The target was a DUF2442 domain-containing protein from Methylobacterium, possibly a single domain of it: MDEEDYALATARGQARANEPRAVGARYLSVPDTLVVTLSTGMELHVPVARIEGLAQAAAEDLHEIEVSPAGTGLHFPRLDADVYVPGLLAGITGSARWMARLPAAQAPAA

The starting design was a 67-residue minibinder: MREIRARRFEDITVERALRFLRLVGNQSGVSDKEVDKAQQHVLRYIPEHKVDPKEMVEVIETVENMV

Predicted structure:
Amino acid sequence: MDEEDYALATARGQARANEPRAVGARYLSVPDTLVVTLSTGMELHVPVARIEGLAQAAAEDLHEIEVSPAGTGLHFPRLDADVYVPGLLAGITGSARWMARLPAAQAPAA
Amino acid sequence: MREIRARRFEDITVERALRFLRLVGNQSGVSDKEVDKAQQHVLRYIPEHKVDPKEMVEVIETVENMV
């Protein structure tokens, strides 16, 4: 078995332990936003329309959110959908194809 | 329902876990081949080490770091 691969993954996880993690999450129907409470004490506000898998969901299906123990995943039980929190922190809310189709929210200078 | 934390991966199936790893890889820019390797690791590790449901979450979150 690939015990060395598992040990390497464990070491990477330990090296990333100080990275921000989700400790809570909620959906706000106005302004249609996913709010993730981070271990840093800050909140991440993500418009749901930018998130692949959630953008076309009914608002009633977005209110139930489960947070993974490590705080890297959010699960929406009514949609059977998942969101990767480190991706959100990097500004990534879907696959490369999805991201390429998103309108610019606010561009930096030129 | 109110904003209640649920233990997401304590109820996770192997199939949901594999789908999550694919999601992670797609967002991390990792090739499908690398995601396939991570998924195969999960599929082999769980039965070989008789991982129970509570340990499943730890395994999945560890393998997540391979992607």

The site combined a target helix carrying D2, Y6 and A9, a loop from S68 to T72, and strands bearing H75, D80, D82, V83 and Y84. The binder's first helix lay across the strands, its second met the target helix, and its third reached both that helix and the loop. All structures and binding effects here came from computational prediction, not from laboratory experiments. Each candidate was made from, and compared with, the reference, the best design up to that point. Numbered positions always mean the binder's.

Against the starting design, H to S at position 41 was predicted to give a better binder. In the second helix, H41 had rested against target D2 and Y6, whereas serine only grazed target M1. A smaller residue may have eased the fit beside the target helix. This became the reference.

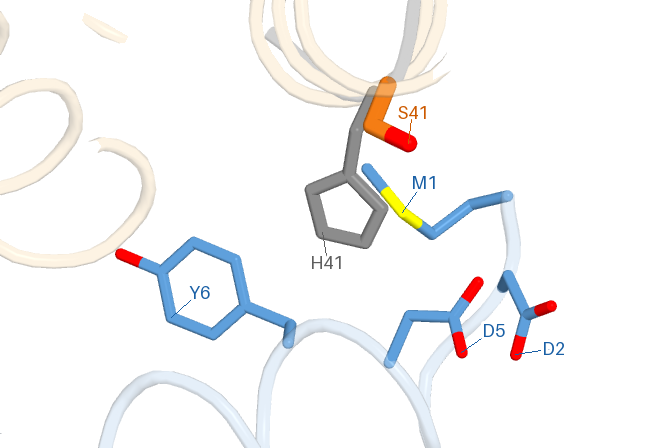
H to S at position 41 near target M1, D2, D5 and Y6, with the old side chain gray, the new one orange and target residues blue. These views use one predicted model apiece and draw its polar contacts as dashes; the text counts only contacts that most of the models share.

The next candidate combined K to R at position 37, E to D at 61 and T to I at 62, and predicted binding went up. Position 37 stayed clear of the target. In the third helix, D61 lost glutamate's hydrogen bonds to target S68 and A70, and I62 only brushed target A9 where threonine had also met Y6 and T10. Those losses do not explain a gain, though binder S41 acquired a hydrogen bond to target D5 and binder R44 reached target D2. All three substitutions were carried forward.

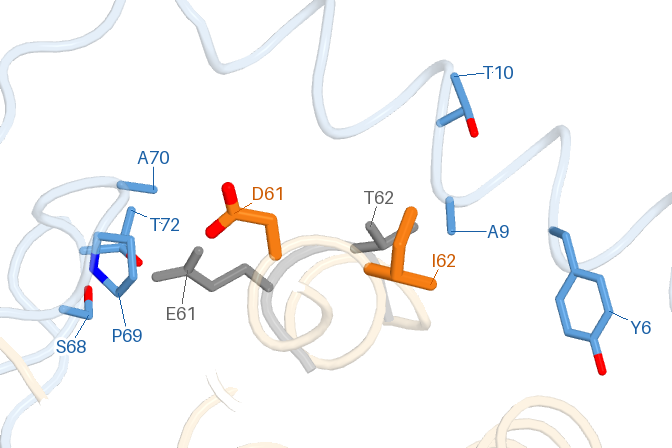
E to D at position 61 and T to I at 62, with target Y6, A9, T10, S68, A70 and T72.

E to R at position 3, R to E at 5 and F to K at 9, applied together, yielded a looser binder in the prediction. Position 3 made no contact either way, and position 5 lost a faint one. Binder F9 had lain along target E66 to P69 and H75, with a backbone hydrogen bond to V67. Lysine kept none of this, and the binder moved. Losing the aromatic contact plausibly contributed.

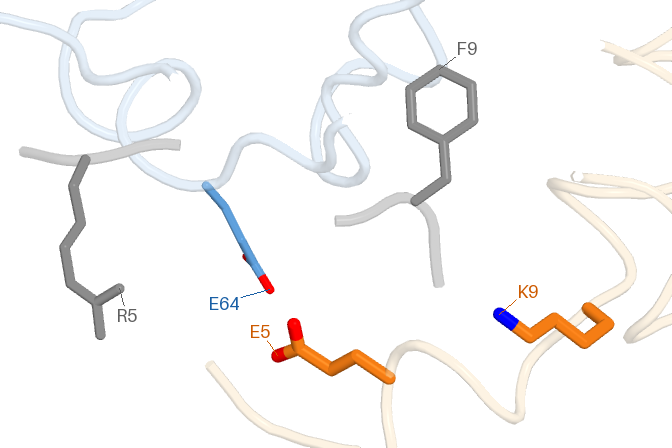
F to K at position 9 and R to E at 5 near target E64, with the old binder laid onto the new pose.

E to R at position 64 rendered the modelled binder far less sticky. Third-helix E64 had hydrogen-bonded to target T72. Arginine instead bonded to target Y84 and formed a salt bridge with target E19, but also came close to the positive target R16. In this arrangement, repulsion and contacts lost elsewhere may have outweighed the new bonds.

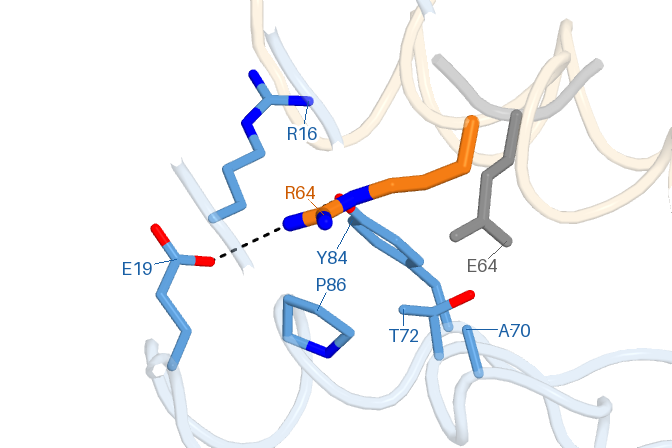
E to R at position 64, with target R16, E19, T72 and Y84.

The binder was then altered by I to R at position 4, A to R at 6 and F to M at 9, and its predicted grip loosened. All three new residues lay away from the target. Binder A6 had made a backbone hydrogen bond to target A25, and this vanished along with the contacts of F9, suggesting that the binder's N-terminal stretch had peeled away.

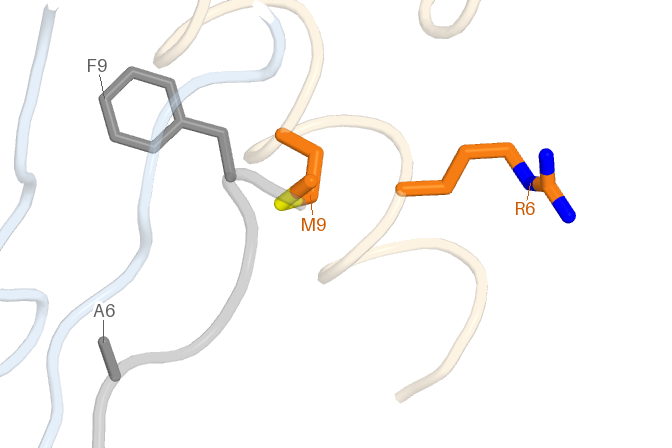
F to M at position 9 and A to R at 6, with the old binder laid onto the new pose.

With R to Y at position 7 and L to K at 23, the target was expected to be held far more weakly. No reliable placement of the binder emerged. Binder R7 had made backbone hydrogen bonds to target I65 and V67, while first-helix L23 had nestled against target D82, V83 and Y84. Burying a charge at that largely nonpolar spot could be costly, though neither substitution was isolated.

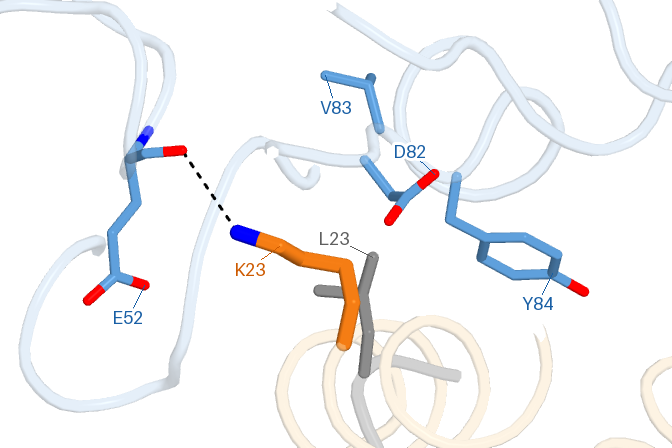
L to K at position 23, with target E52, D82, V83 and Y84.

Against the reference, F to K at position 9 with E to K at 64 was predicted to leave a far poorer binder. K9 again lay clear of the target, and K64 touched target T72 without glutamate's hydrogen bond. The binder also shifted, drawing its L23 off target D82 and V83, so the damage seemed to spread beyond the substituted positions.

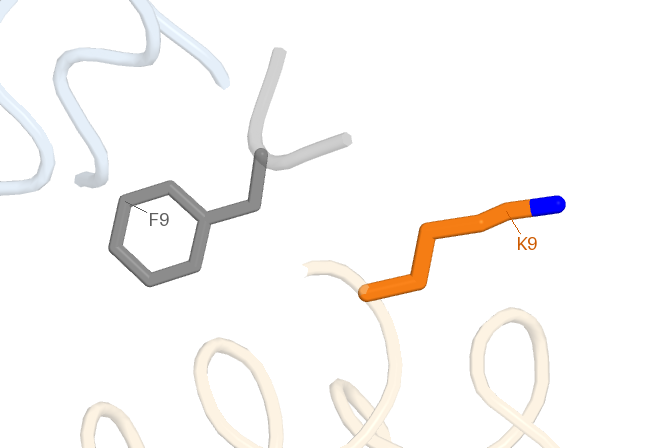
F to K at position 9, with the old binder laid onto the new pose.

Next came L to N at position 23, V to L at 24 and Q to M at 27, all in the first helix: computed binding went down. N23 hydrogen-bonded to target D82 but gave up V83 and Y84. L24 added target G73 to its contact with Y84, and M27 traded target I92 for V83, T93 and G94. These additions may not have repaid the loss of leucine's hydrophobic fit.

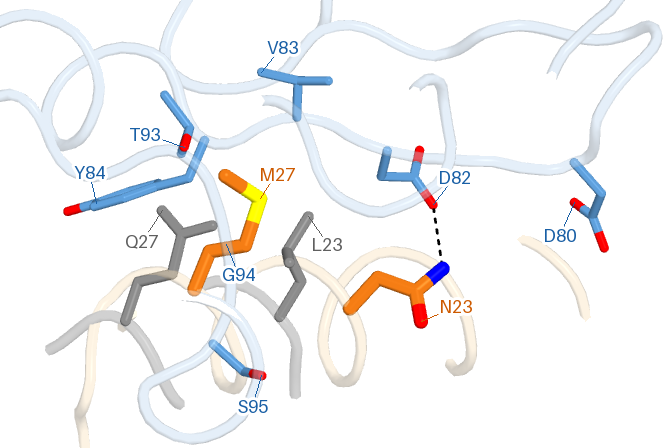
Q to M at position 27 and L to N at 23, with target D82, V83, Y84, T93 and G94.

R to H at position 16, R to K at 44 and V to D at 67 yielded a far looser binder by prediction. The complex was too uncertain to show new contacts. Previously, binder R16 had leaned on target H75, binder R44 had formed a salt bridge with target D2, and the backbone of binder V67 had bonded to target R16. With separate parts of the interface changed at once, the cause remained open.

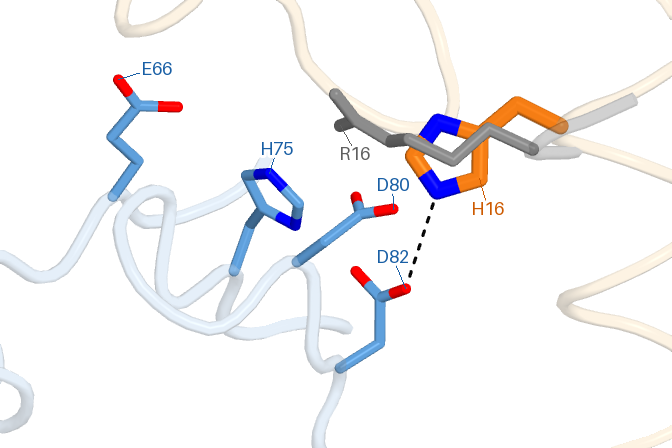
R to H at position 16, with target E66, H75, D80 and D82.

F to N at position 20 together with E to R at 64 made the modelled binder stickier. First-helix F20 had covered target G73, D82 and Y84, while the smaller asparagine hydrogen-bonded to D82. R64 bonded to target T72 and lay against Y84. The binder resettled, its R16 gaining a salt bridge with target D82 and its F9 leaving the target.

The arginine substitution alone had fared much worse on the same reference, so its effect depended on position 20. Removing the phenyl ring perhaps made room for it beside target Y84. Asparagine was never tried alone, and the pair entered the reference together.

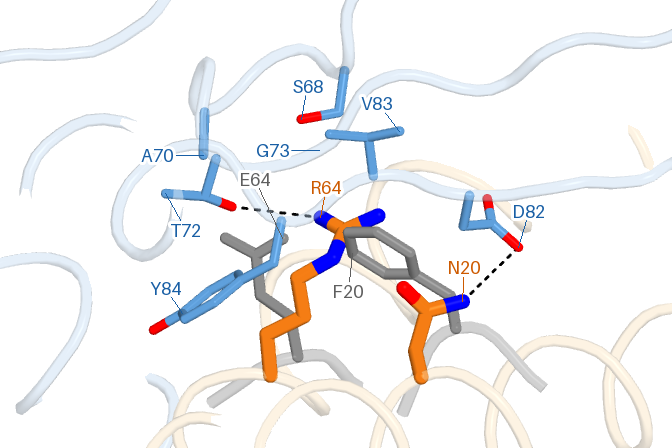
E to R at position 64 and F to N at 20, with target T72, G73, D82 and Y84.

The binder was next altered by F to K at position 9 and G to E at 29, and its predicted grip stayed about the same. Neither position engaged the target before or after. F9 had already left the interface, which probably explains why lysine was now tolerated. The reference was kept.

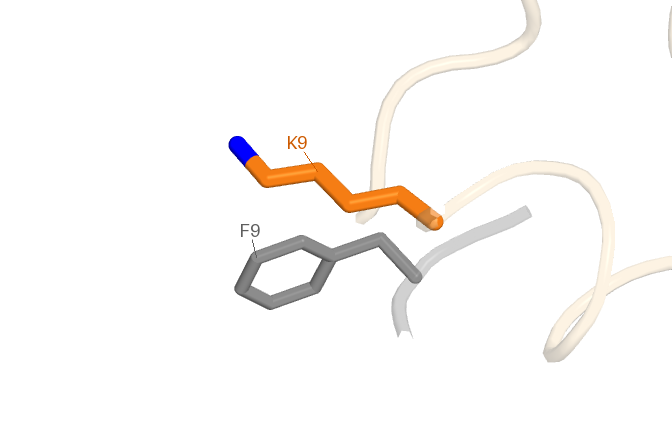
F to K at position 9.

Had R to N at position 19 and L to I at 23 been adopted, the target would have been held far more weakly, according to the prediction. The binder could not be placed with any certainty. Its R19 had formed salt bridges with target D80 and D82, which neutral asparagine cannot do. Isoleucine, branching nearer the backbone, may also have fitted target V83 and Y84 less well than leucine.

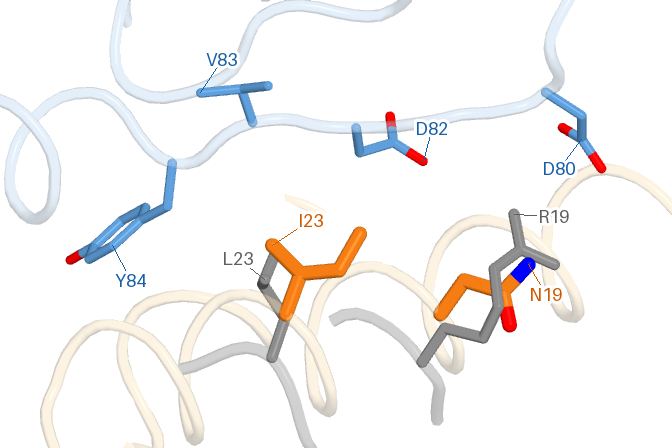
L to I at position 23 and R to N at 19, with target D80, D82, V83 and Y84.

Against the reference, E to K at position 48 was predicted to leave binding essentially unchanged. This second-helix glutamate had made no lasting contact. Lysine suited the charge of target D2 and E3 but only skimmed them, and binder S41 lost its hydrogen bond to D2. It was not retained.

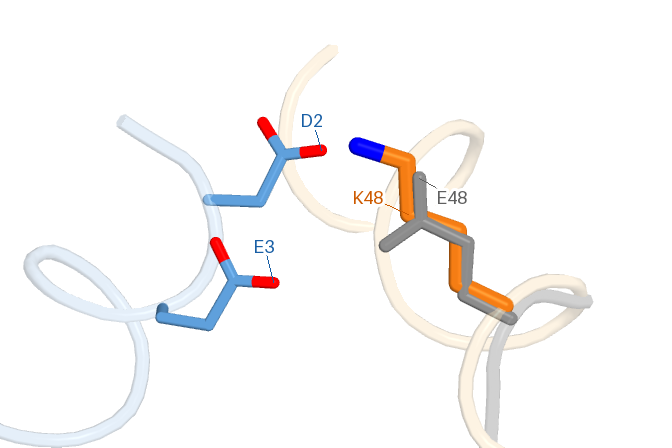
E to K at position 48, with target D2 and E3.

With S to E at position 28, computed binding was flat. Serine, at the end of the first helix, had not reached the target, whereas glutamate touched and hydrogen-bonded to target Y84. A bond at the rim may have gained little over bonding to water, and the reference stood.

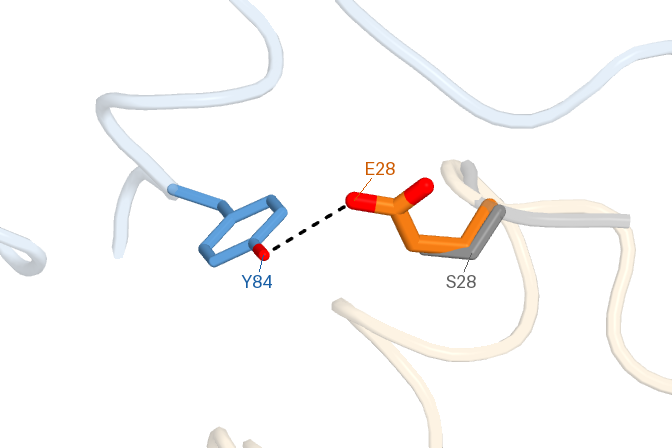
S to E at position 28, with target Y84.

R to Y at position 44 and V to A at 59 yielded a far looser predicted binder. No dependable arrangement was found. Tyrosine could not reproduce the salt bridge from binder R44 to target D2, and alanine offered less nonpolar surface than third-helix V59 had laid against target Y6. Either loss could have weakened the hold on the target helix.

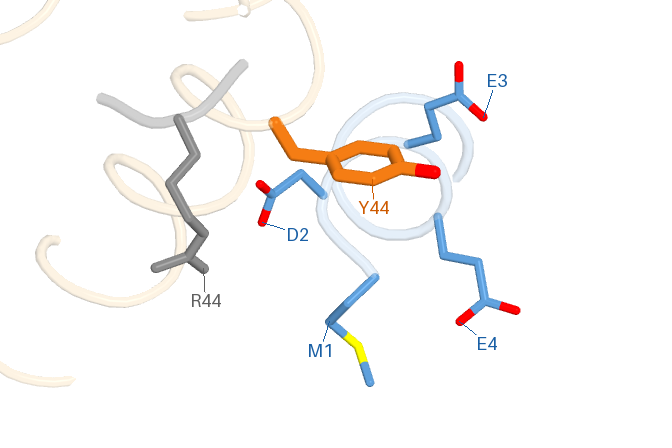
R to Y at position 44 beside target M1 to E4, with the variant laid onto the earlier design's pose.

Q to A at position 27 with D to W at 61 rendered the modelled binder far less sticky. A27 kept target Y84 but lost I92. In the current reference, D61 hydrogen-bonded to target S68, T72 and the backbone of A70. Tryptophan made no lasting contact and the binder moved, suggesting that this loop suited a small acceptor better than a bulky ring.

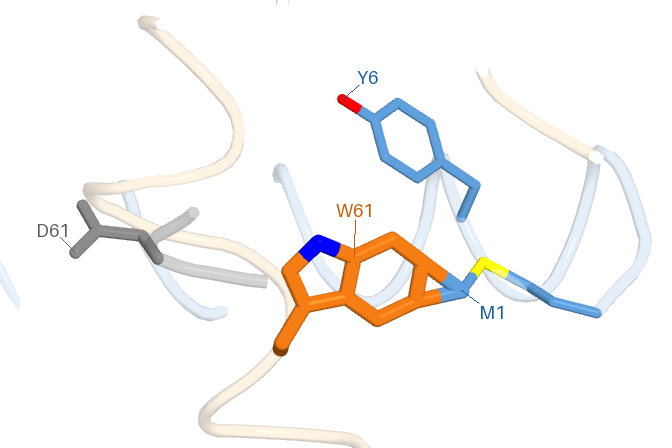
D to W at position 61, with target M1 and Y6 and the old binder laid onto the new pose.

The binder was altered by S to E at position 28, G to E at 29 and E to K at 55, and its predicted grip loosened greatly. The binding arrangement became uncertain, although none of the original residues had engaged the target. The first two substitutions had been tolerated separately, pointing to third-helix K55 or to the combination, but the contacts offered no explanation.

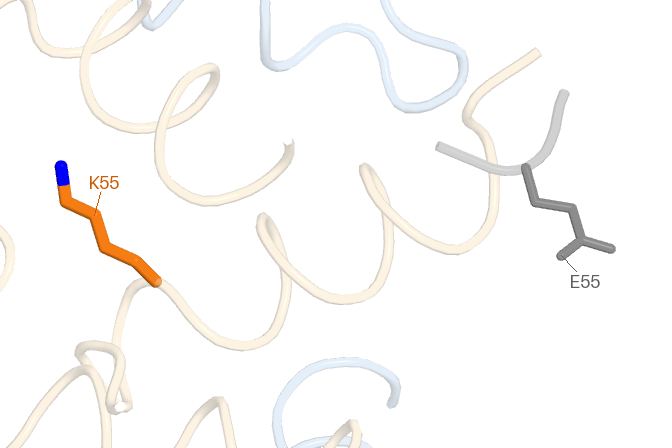
E to K at position 55, with the variant laid onto the earlier design's pose.

With E to K at position 10, G to E at 29 and V to P at 51, the target was expected to be held about equally tightly. All three lay outside the interface before and after, the latter two in loops. Binder Y45 lost contact with target D2 at no evident cost. None was carried forward.

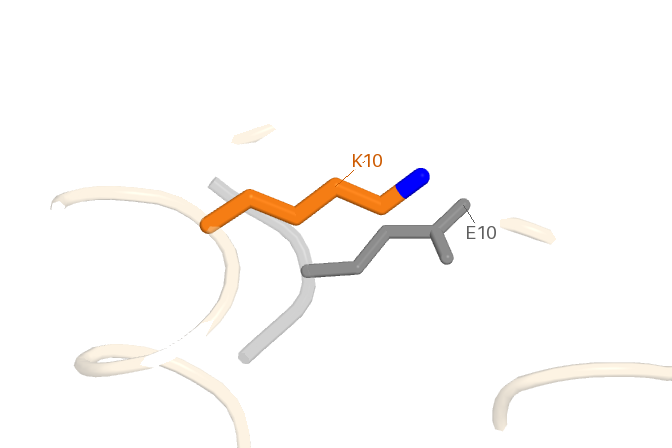
E to K at position 10, with the old binder laid onto the new pose.

Against the reference, L to Y at position 23 was predicted to leave a far poorer binder. No trustworthy complex emerged. This lone substitution showed how much depended on position 23: the larger, rigid ring probably could not fit where leucine had met target D82, V83 and Y84.

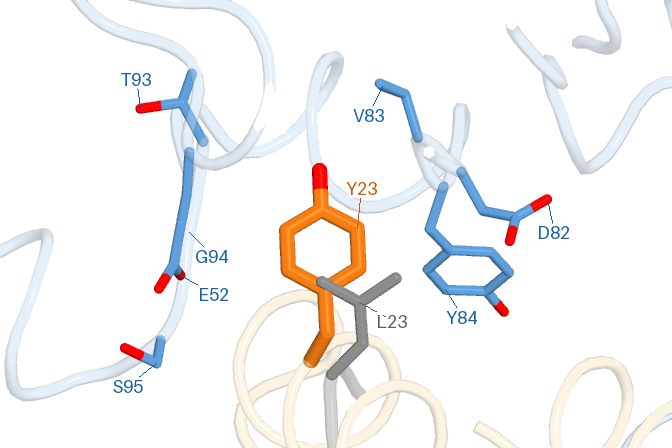
L to Y at position 23, with target D82, V83, Y84 and T93 to S95.

The best design overall carried N20, R37, S41, D61, I62 and R64. It had a confidently modelled interface and was predicted to bind far better than the start: MREIRARRFEDITVERALRNLRLVGNQSGVSDKEVDRAQQSVLRYIPEHKVDPKEMVEVIDIVRNMV

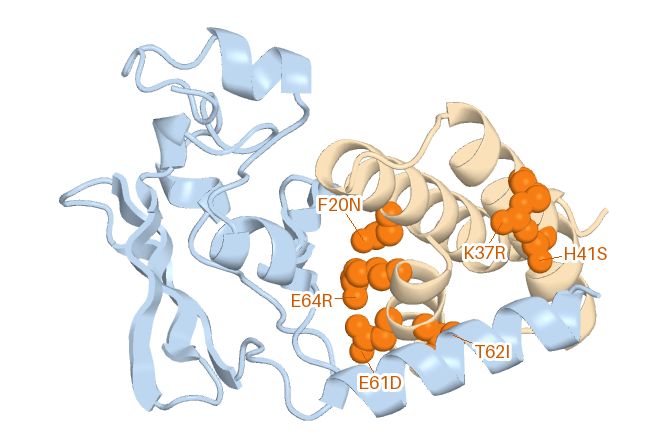
The whole final complex, with the target pale blue, the binder pale orange and side chains that differ from the start as orange spheres.

The predictions favored a compact hydrophobic contact on target V83 and Y84, centered on binder L23 and flanked by V24 and Q27. Every candidate that replaced this leucine fared worse, although only tyrosine was tried alone. Beside it, the acidic target D80 and D82 suited positive and hydrogen-bonding partners, supplied by binder R16, R19 and N20. Binder R64, against target T72 and Y84, was favored only in company with N20.

At the target loop from S68 to T72, the favored design placed a short acceptor, D61. Along the target helix, it offered small, polar S41 and positive R44 to the acidic end, and nonpolar V59 and I62 to target Y6. The predictions argued against bulk at position 23 and, less directly because other substitutions came along, against a ring at 61 or losing the arginines at 16, 19 and 44. Extra contacts at the rim, from positions 28 and 48, brought no predicted benefit.